Client: How does a nanobody grip a surface that mixes greasy strands with charged side chains? It has to cover the hydrocarbon without leaving those charges stranded. The target is a VOC family protein from Chloroflexota.

Target sequence: MTIENRNAQTIGVSMEGLTLRVADVERSLAFYKMIPGVEEIVHRPGEFALLSVGKGLVGLLKYGATHVEFGTSDVDGLYQHLQEVGFPVEGAPSQKPWGEYTFTVHDPDGHVLEFDDSHGV

Starting nanobody: EVQLVESGGGLVQPGGSLRLSCAASGRYLSYVRFGWFRQAPGQEREFVALIRSGSGSTDYSDSAKGRFTISRDNAKNTVYLQMNSLKPEDTGVYFCAAKYRLEYRYEYWGQGTQVTVSS

Predicted complex (target, then binder):
Amino acid sequence: MTIENRNAQTIGVSMEGLTLRVADVERSLAFYKMIPGVEEIVHRPGEFALLSVGKGLVGLLKYGATHVEFGTSDVDGLYQHLQEVGFPVEGAPSQKPWGEYTFTVHDPDGHVLEFDDSHGV
Amino acid sequence: EVQLVESGGGLVQPGGSLRLSCAASGRYLSYVRFGWFRQAPGQEREFVALIRSGSGSTDYSDSAKGRFTISRDNAKNTVYLQMNSLKPEDTGVYFCAAKYRLEYRYEYWGQGTQVTVSS
């Protein structure tokens, strides 16, 4: 592997969806299902729901924060590149108790962006 | 509920190859990310490979890179793990796992298929 092959411009990043923090999962689920084309994919009572809207996905989460989720195969490489170009990173990638290896940042308006590789069990 | 059934395990000599298959069934499989994990006796289950929904992009553990290939046939709802240049250290039970995009963890698991690499 050459240094050029590890250039951050080869690191793929994809937007996976939006997870909304909600006060009441079942109440929010009932609300969103009134929209034509919304389908319930997963429902874990009191904890989480996953909805499709056409090709889009929306998560409803009781415990946590609203965030936009981005997937990448090279979480460490992405983090390093962002540091190098002056992107305002916050905390280094870490293994989370639920299995994800991830880091998060806030955009200039305070929105949470989460980058993960989904390698955990 | 996603259901997963693995096959293709067996006994192979070092340097050999095997192809594992994982037949998936259930609703909304187009949103499902699939992974392969393995567990050696007395060890914790460890990540081997994944393939994402949509893009089909893949990722591998350091030990699998260059030797293993994950692929997906959406028409058959089947995921494959081609394992080449097998080593005794690859011995273990191989599990197919699935999660919907945005789920926190792999919630759906097969029962596993045994791979044994020994001379």
């Amino acid at each position: 592997m050459t240094i050029e092959n590890r250039n951050a411009q080869t690191i793929g990043v994809s937007m996976e969806g939006l997870t909304l923090r909600v006060a009441d999962v079942e109440r929010s689920l009932a609300f969103y299902k009134m929209i034509p084309g919304v389908e319930e994919i997963v429902h874990r009572p009191g904890e989480f729901a996953l909805l499709s809207v056409g090709k889009g996905l929306v998560g409803l989460l009781k415990y946590g924060a609203t965030h936009v989720e981005f997937g990448t195969s090279d979480v460490d490489g992405l983090y390093q590149h962002l540091q190098e170009v002056g992107f305002p990173v916050e905390g280094a990638p870490s293994q989370k108790p639920w299995g994800e290896y991830t880091f998060t940042v806030h955009d200039p308006d305070g929105h949470v962006l989460e980058f993960d590789d989904s390698h955990g069990v | 509920e996603v259901q997963l059934v693995e096959s293709g395990g067996g006994l192979v000599q070092p340097g050999g190859s095997l192809r594992l298959s994982c037949a998936a069934s259930g609703r909304y499989l187009s949103y499902v990310r699939f992974g392969w994990f393995r567990q050696a006796p007395g060890q914790e289950r460890e990540f081997v490979a994944l393939i994402r929904s949509g893009s089909g992009s893949t990722d591998y553990s350091d030990s699998a890179k260059g030797r293993f290939t994950i692929s997906r046939d959406n028409a058959k709802n089947t995921v494959y793990l081609q394992m080449n240049s097998l080593k005794p250290e690859d011995t273990g039970v191989y599990f197919c796992a699935a999660k919907y995009r945005l789920e926190y963890r792999y919630e759906y698991w097969g029962q596993g298929t045994q791979v044994t690499v020994s001379s």

Consultant: That depends on both shape and polarity. Every structure and binding verdict here comes from computation, not measurement. Numbering runs sequentially along each chain, with no antibody scheme.

Client: The first candidate combines L50I in CDR2 with Y104G and R105K in CDR3. Binder Leu50 rests on target His119, Tyr104 on target Leu61 and Trp98, and Arg105 on that same tryptophan.

Consultant: Predicted binding is essentially unchanged, so the start remains the running best. The isoleucine meets target Ser118, the lysine keeps Trp98, and the glycine makes scant contact. Binder Glu107 gains a salt bridge to target Arg44, which may offset the missing ring.

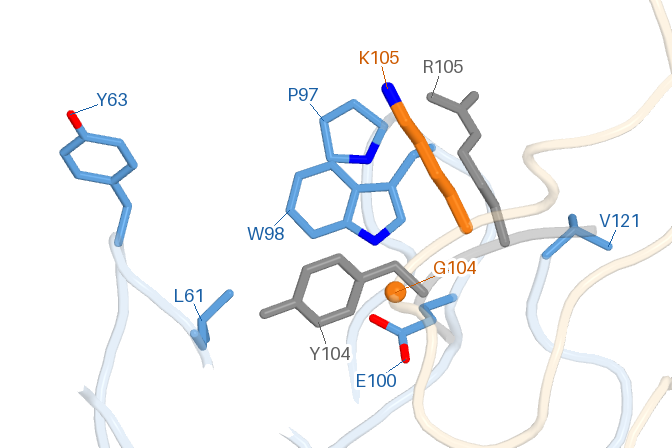
Y104G and R105K near target Leu61, Trp98 and Glu100, with old side chains gray, new ones orange and target residues blue. Only one of the repeated predictions is pictured each time, with dashes for its possible hydrogen bonds; only those that persist from model to model count as bonds in the text.

Client: What about K99R? This CDR3 lysine forms a salt bridge with target Glu100 and a hydrogen bond with Ser118.

Consultant: Expected affinity stays about level, and the change is dropped. Arginine keeps the bridge but loses the hydrogen bond, suggesting that the charge matters more.

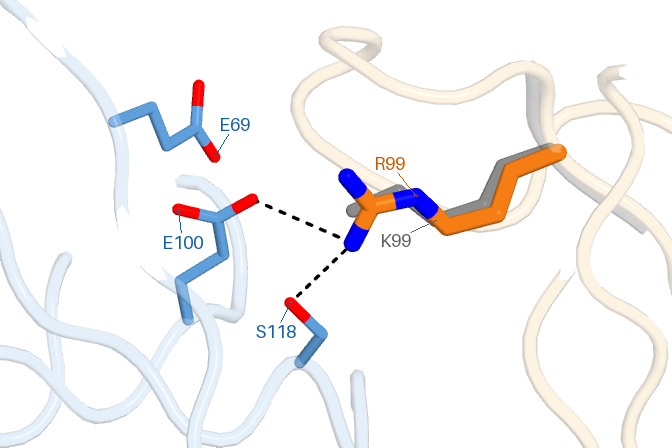
K99R with target Glu69, Glu100 and Ser118.

Client: And R52I? In CDR2, Arg52 hydrogen-bonds to the backbone of target Thr72.

Consultant: Predicted binding is again about the same, and the start stays. Isoleucine finds no lasting contact, so that bond probably contributes little in this pose.

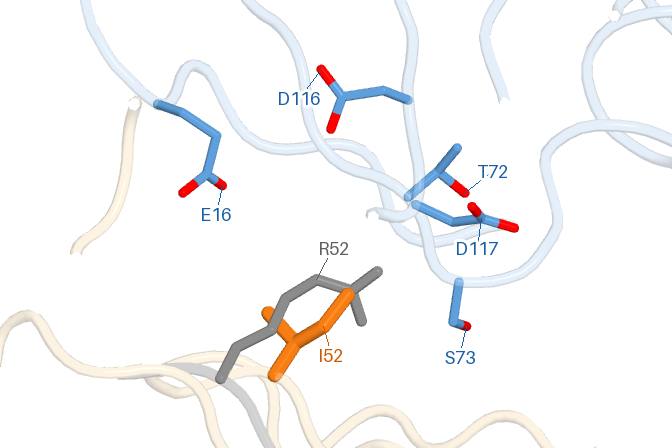
R52I near target Thr72, Ser73 and Asp117.

Client: Suppose Y28T in CDR1 joins R101P and E103Q in CDR3. Tyr28 hydrogen-bonds to target Glu39 and touches Ile41. Arg101 lies against target Glu16 and Leu57, bonding to the former's backbone, while Glu103 pairs with target Arg44.

Consultant: This candidate is far less likely to bind, by the model, and is set aside. Threonine keeps target Ile41, proline keeps Leu57 and glutamine meets Phe48, but those polar links all go. Lost charge pairing or a proline-constrained loop could be responsible, though no change is isolated.

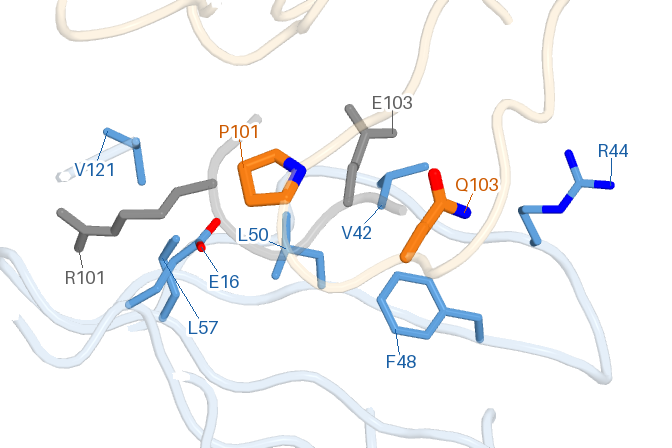
R101P and E103Q near target Glu16, Arg44, Phe48 and Leu57.

Client: What does E107H do? This CDR3 glutamate lies against target Arg44.

Consultant: It is expected to enhance affinity, and it becomes the running best. Histidine still leans on the arginine, while binder Phe37, Glu103 and Tyr104 gain contacts with target His119, Phe48 and Glu100, respectively. A ring may seat the loop better, though the local contact alone doesn't explain the gain.

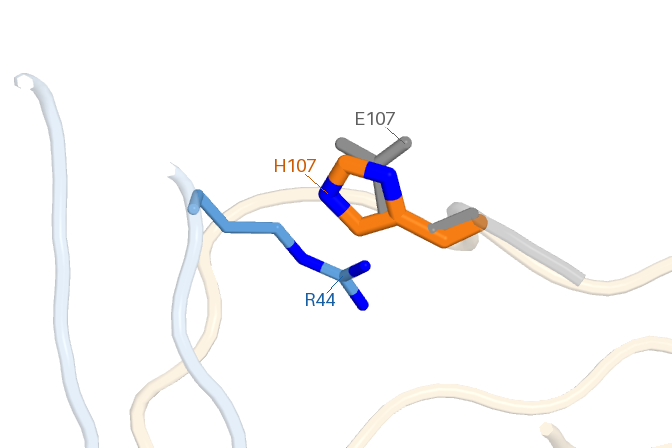
E107H beside target Arg44.

Client: Take L102W, then. This CDR3 leucine nestles among target Glu16, Gly17, Leu50, Leu57, Val58 and Glu69.

Consultant: Predicted binding is sharply reduced, so leucine stays. Tryptophan reaches most of those neighbors but loses target Val58, the pose moves, and binder Arg33 loses its salt bridge to target Glu16. The double ring is probably too large for the space.

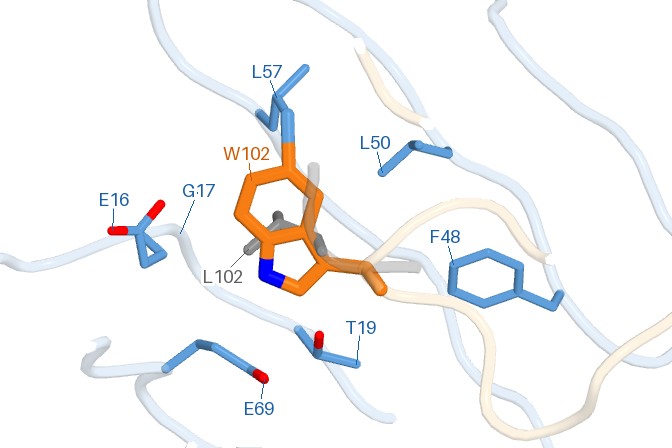
L102W among target Glu16, Gly17, Leu50, Leu57 and Glu69.

Client: How does Y31N fare? In CDR1, Tyr31 covers target Ile41, Ser52 and Leu57.

Consultant: It is predicted to diminish binding and isn't kept. Asparagine only grazes target Ile41 and Leu57, and binder Arg33 again loses target Glu16. A short amide seems a poor substitute for tyrosine on this largely greasy patch.

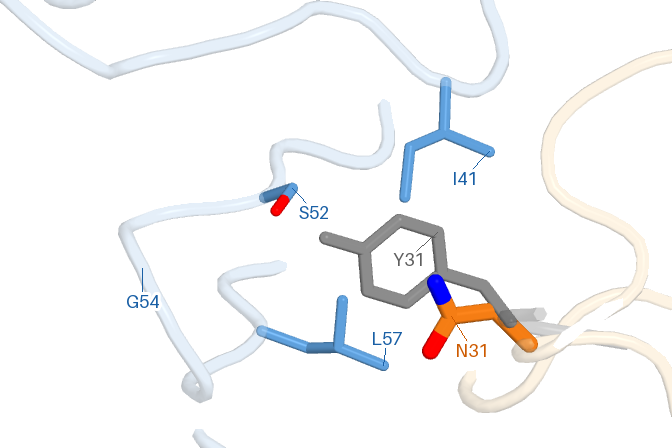
Y31N near target Ile41, Ser52 and Leu57.

Client: Consider Y28N and S30E in CDR1, together with K99R. In the running best, Tyr28 touches target Ile41, Ser30 has no regular partner, and Lys99 hydrogen-bonds to target Ser118.

Consultant: Predicted binding is improved, and all three enter the running best. Asn28 touches target Ile41 and hydrogen-bonds to its backbone, while Glu30 stays unengaged. The pose shifts: binder Arg99 and Arg33 both pair with target Glu100, and framework Phe47 settles on target Gln95 and Trp98. This arrangement may explain the gain, but no single change can claim it, and K99R alone was neutral earlier.

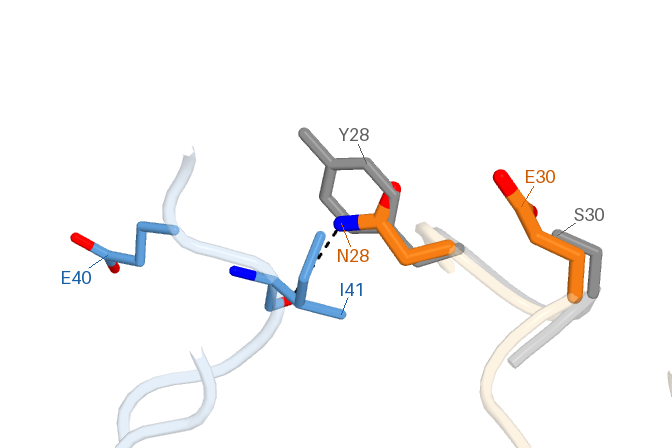
Y28N and S30E near target Glu40 and Ile41, with the old binder laid onto the new pose.

Client: What of G54L? This CDR2 glycine just brushes target Val121.

Consultant: Predicted binding is about unchanged, so glycine stays. Leucine does lie against the valine, but that contact at the target's tail apparently adds little.

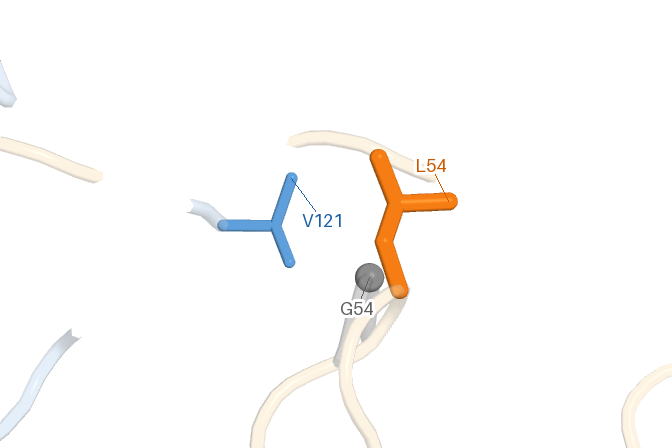
G54L beside target Val121.

Client: And R33S in CDR1? Arg33 has its salt bridge to target Glu100 and a hydrogen bond to Ser118.

Consultant: That is expected to reduce affinity, and it is discarded. Serine holds no target residue, the pose shifts, and binder Phe47 leaves target Gln95, Trp98 and Gly99. Arginine's reach and charge probably help secure this orientation.

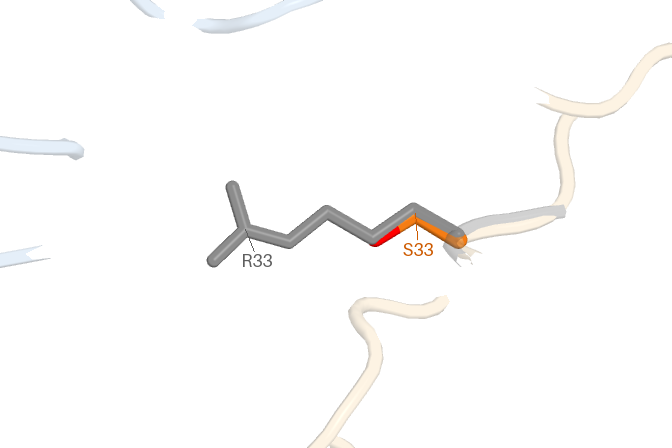
R33S with the old binder laid onto the new pose and no target residue close enough to draw.

Client: How about L102F? The binder's leucine now contacts target Gly17, Leu50, Leu57 and Val58.

Consultant: Expected affinity hardly moves, and leucine is retained. Phenylalanine trades target Val58 for Phe48 and Glu69. The space seems to accept a single ring, without rewarding it.

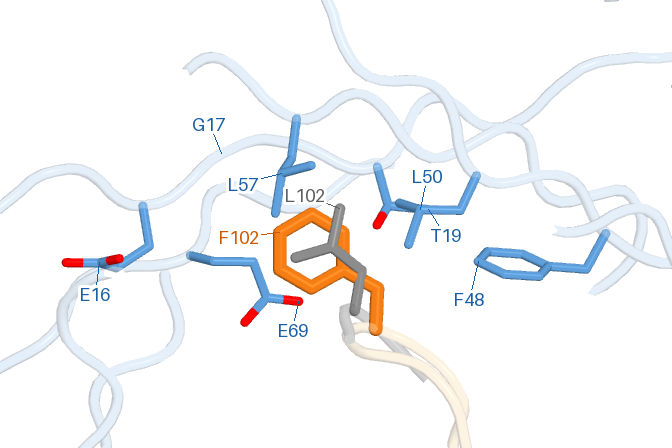
L102F among target Gly17, Phe48, Leu50, Leu57 and Glu69.

Client: Then Y31F, where the binder's tyrosine lies on target Ile41 and Leu57?

Consultant: It is predicted to diminish binding greatly, so tyrosine stays. In a shifted pose, phenylalanine touches target Ser52, Lys55 and Leu57 but leaves Ile41. Binder Asn28 loses its backbone bond and Arg33 its bridge. The hydroxyl appears to matter, although no hydrogen bond from it accounts for that.

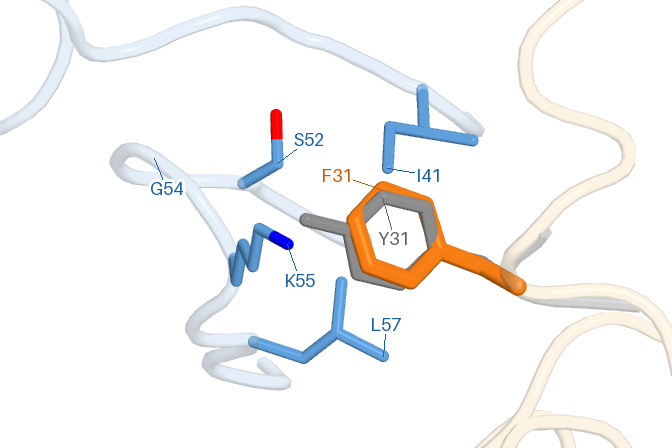
Y31F near target Ile41, Ser52, Lys55 and Leu57, with the old binder laid onto the new pose.

Client: What happens with S57Y? This CDR2 serine lightly touches target Asp117 and His119.

Consultant: The candidate is much less likely to bind, by the model, and isn't adopted. Tyrosine merely skims target Ser73, while binder Phe47 loses target Gln95 and Trp98, and binder Leu50 loses target Gly99. The bulk may disturb neighboring contacts without supplying a replacement.

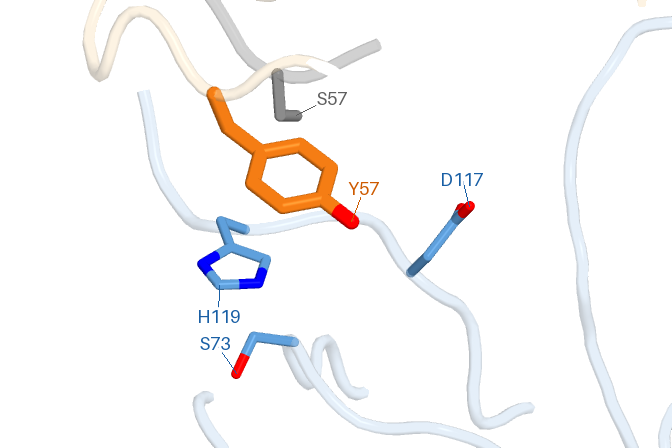
S57Y near target Ser73, Asp117 and His119.

Client: And G54Y, at the binder glycine that brushes target Val121?

Consultant: Predicted binding is strongly reduced, and glycine remains. Tyrosine finds no stable partner, the pose moves, and binder Arg33 and Phe47 lose their holds on target Glu100, Gln95 and Trp98. Since leucine is tolerated, the large ring is a likelier cause than the loss of glycine's flexibility.

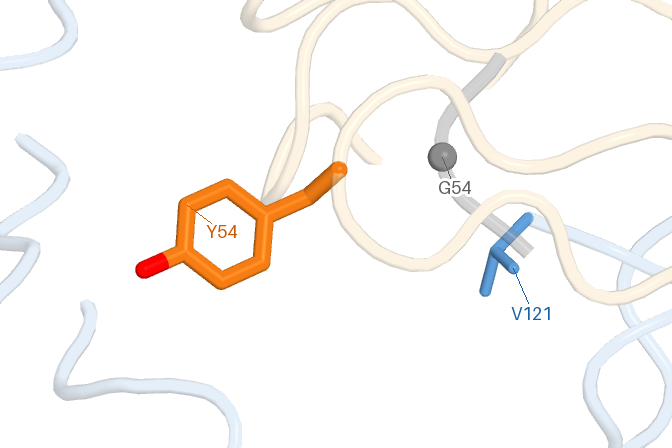
G54Y near target Val121.

Client: Take Y100L in CDR3. Binder Tyr100 spans target Ile41, Val42 and Leu50.

Consultant: It is expected to reduce affinity substantially, so it is dropped. Leucine keeps target Val42 and Leu50 but misses Ile41, and the pose shifts, with the same losses at binder Arg33 and Phe47. This patch probably needs tyrosine's breadth as well as its hydrophobicity.

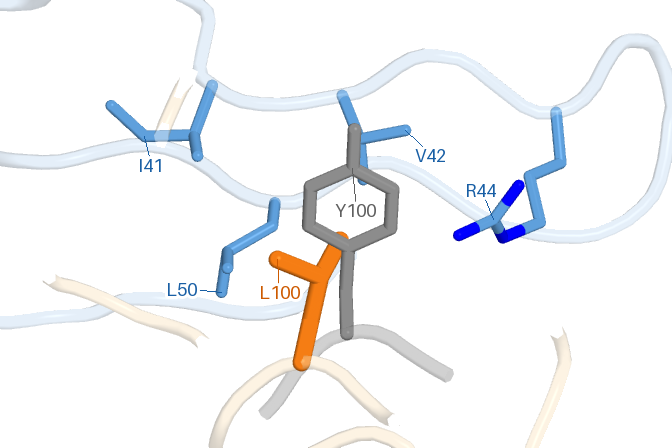
Y100L near target Ile41, Val42, Arg44 and Leu50.

Client: What about R101A? Binder Arg101 now forms a salt bridge with target Glu16 and rests on Leu57.

Consultant: It is predicted to boost binding and becomes the running best. Alanine only grazes target Leu50 and Leu57, but binder Tyr31 reaches target Val121, Gly54 makes a backbone hydrogen bond with that valine, and Arg33 bonds to the backbone of target Gly120. Removing the long side chain may let the target's tail settle in, outweighing the lost bridge.

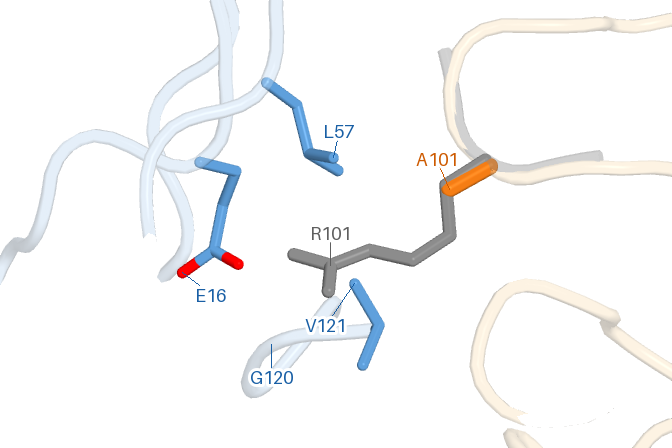
R101A near target Glu16, Leu57, Gly120 and Val121.

Client: Suppose D59E in CDR2 comes with A101S and Y104Q. Asp59 touches target Gly99 and sits near the like-charged Asp117. Ala101 makes those light contacts, and Tyr104 rests on target Trp98 while hydrogen-bonding to His67, Glu69 and Glu114.

Consultant: Predicted binding is heavily reduced, and the running best stands. Glutamate bonds to the backbone of target Tyr101 but remains near Asp117. Serine adds little, and glutamine only skims target Leu61 and His67. Losing the tyrosine's network is a plausible cause, since those bonds were absent when glycine was tolerated there, but the three changes can't be separated.

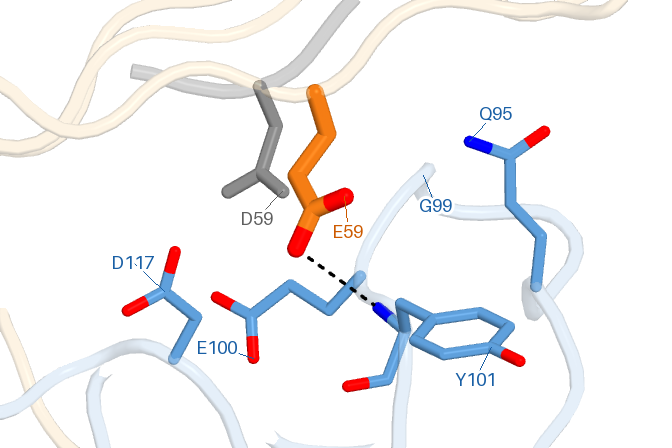
D59E near target Gly99, Glu100, Tyr101 and Asp117.

Client: Which design comes out best overall?

Consultant: The one carrying Y28N, S30E, K99R, R101A and E107H. Its predicted binding is greatly improved over the start, and its interface is modelled with confidence.

Final nanobody: EVQLVESGGGLVQPGGSLRLSCAASGRNLEYVRFGWFRQAPGQEREFVALIRSGSGSTDYSDSAKGRFTISRDNAKNTVYLQMNSLKPEDTGVYFCAARYALEYRYHYWGQGTQVTVSS

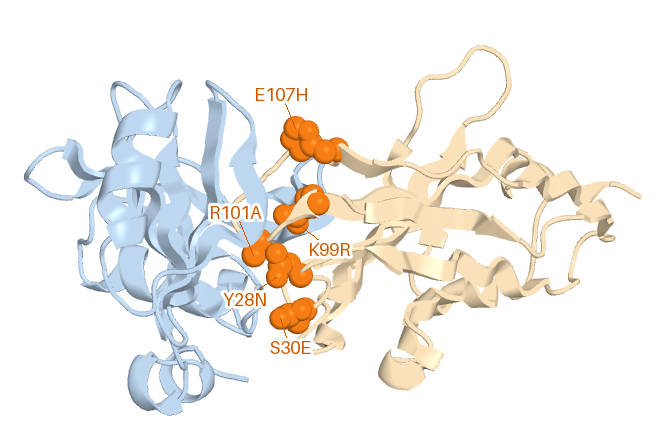
The whole final complex, with the target pale blue, the binder pale orange and side chains that differ from the start as orange spheres.

Client: So what does this target want from a binder?

Consultant: The predictions favor binder tyrosines at 31 and 100 over the greasy strands around target Ile41, with leucine or phenylalanine at 102 against target Leu50 and Leu57. They favor arginine at binder 33, joined by Arg52 and Arg99 around target Glu100, a small alanine at 101, and histidine at 107 beside target Arg44.

Other contacts in the final model are not tested singly. Binder Asn28 bonds to the backbone of target Ile41, Glu103 pairs with target Arg44, Phe47 covers target Trp98, and Tyr104 reaches target His67, Glu69 and Glu114.

In the binder, the predictions argue against tryptophan at 102, tyrosine at 54 or 57, shortening Arg33, and replacing Tyr31 or Tyr100, even with another hydrophobic residue.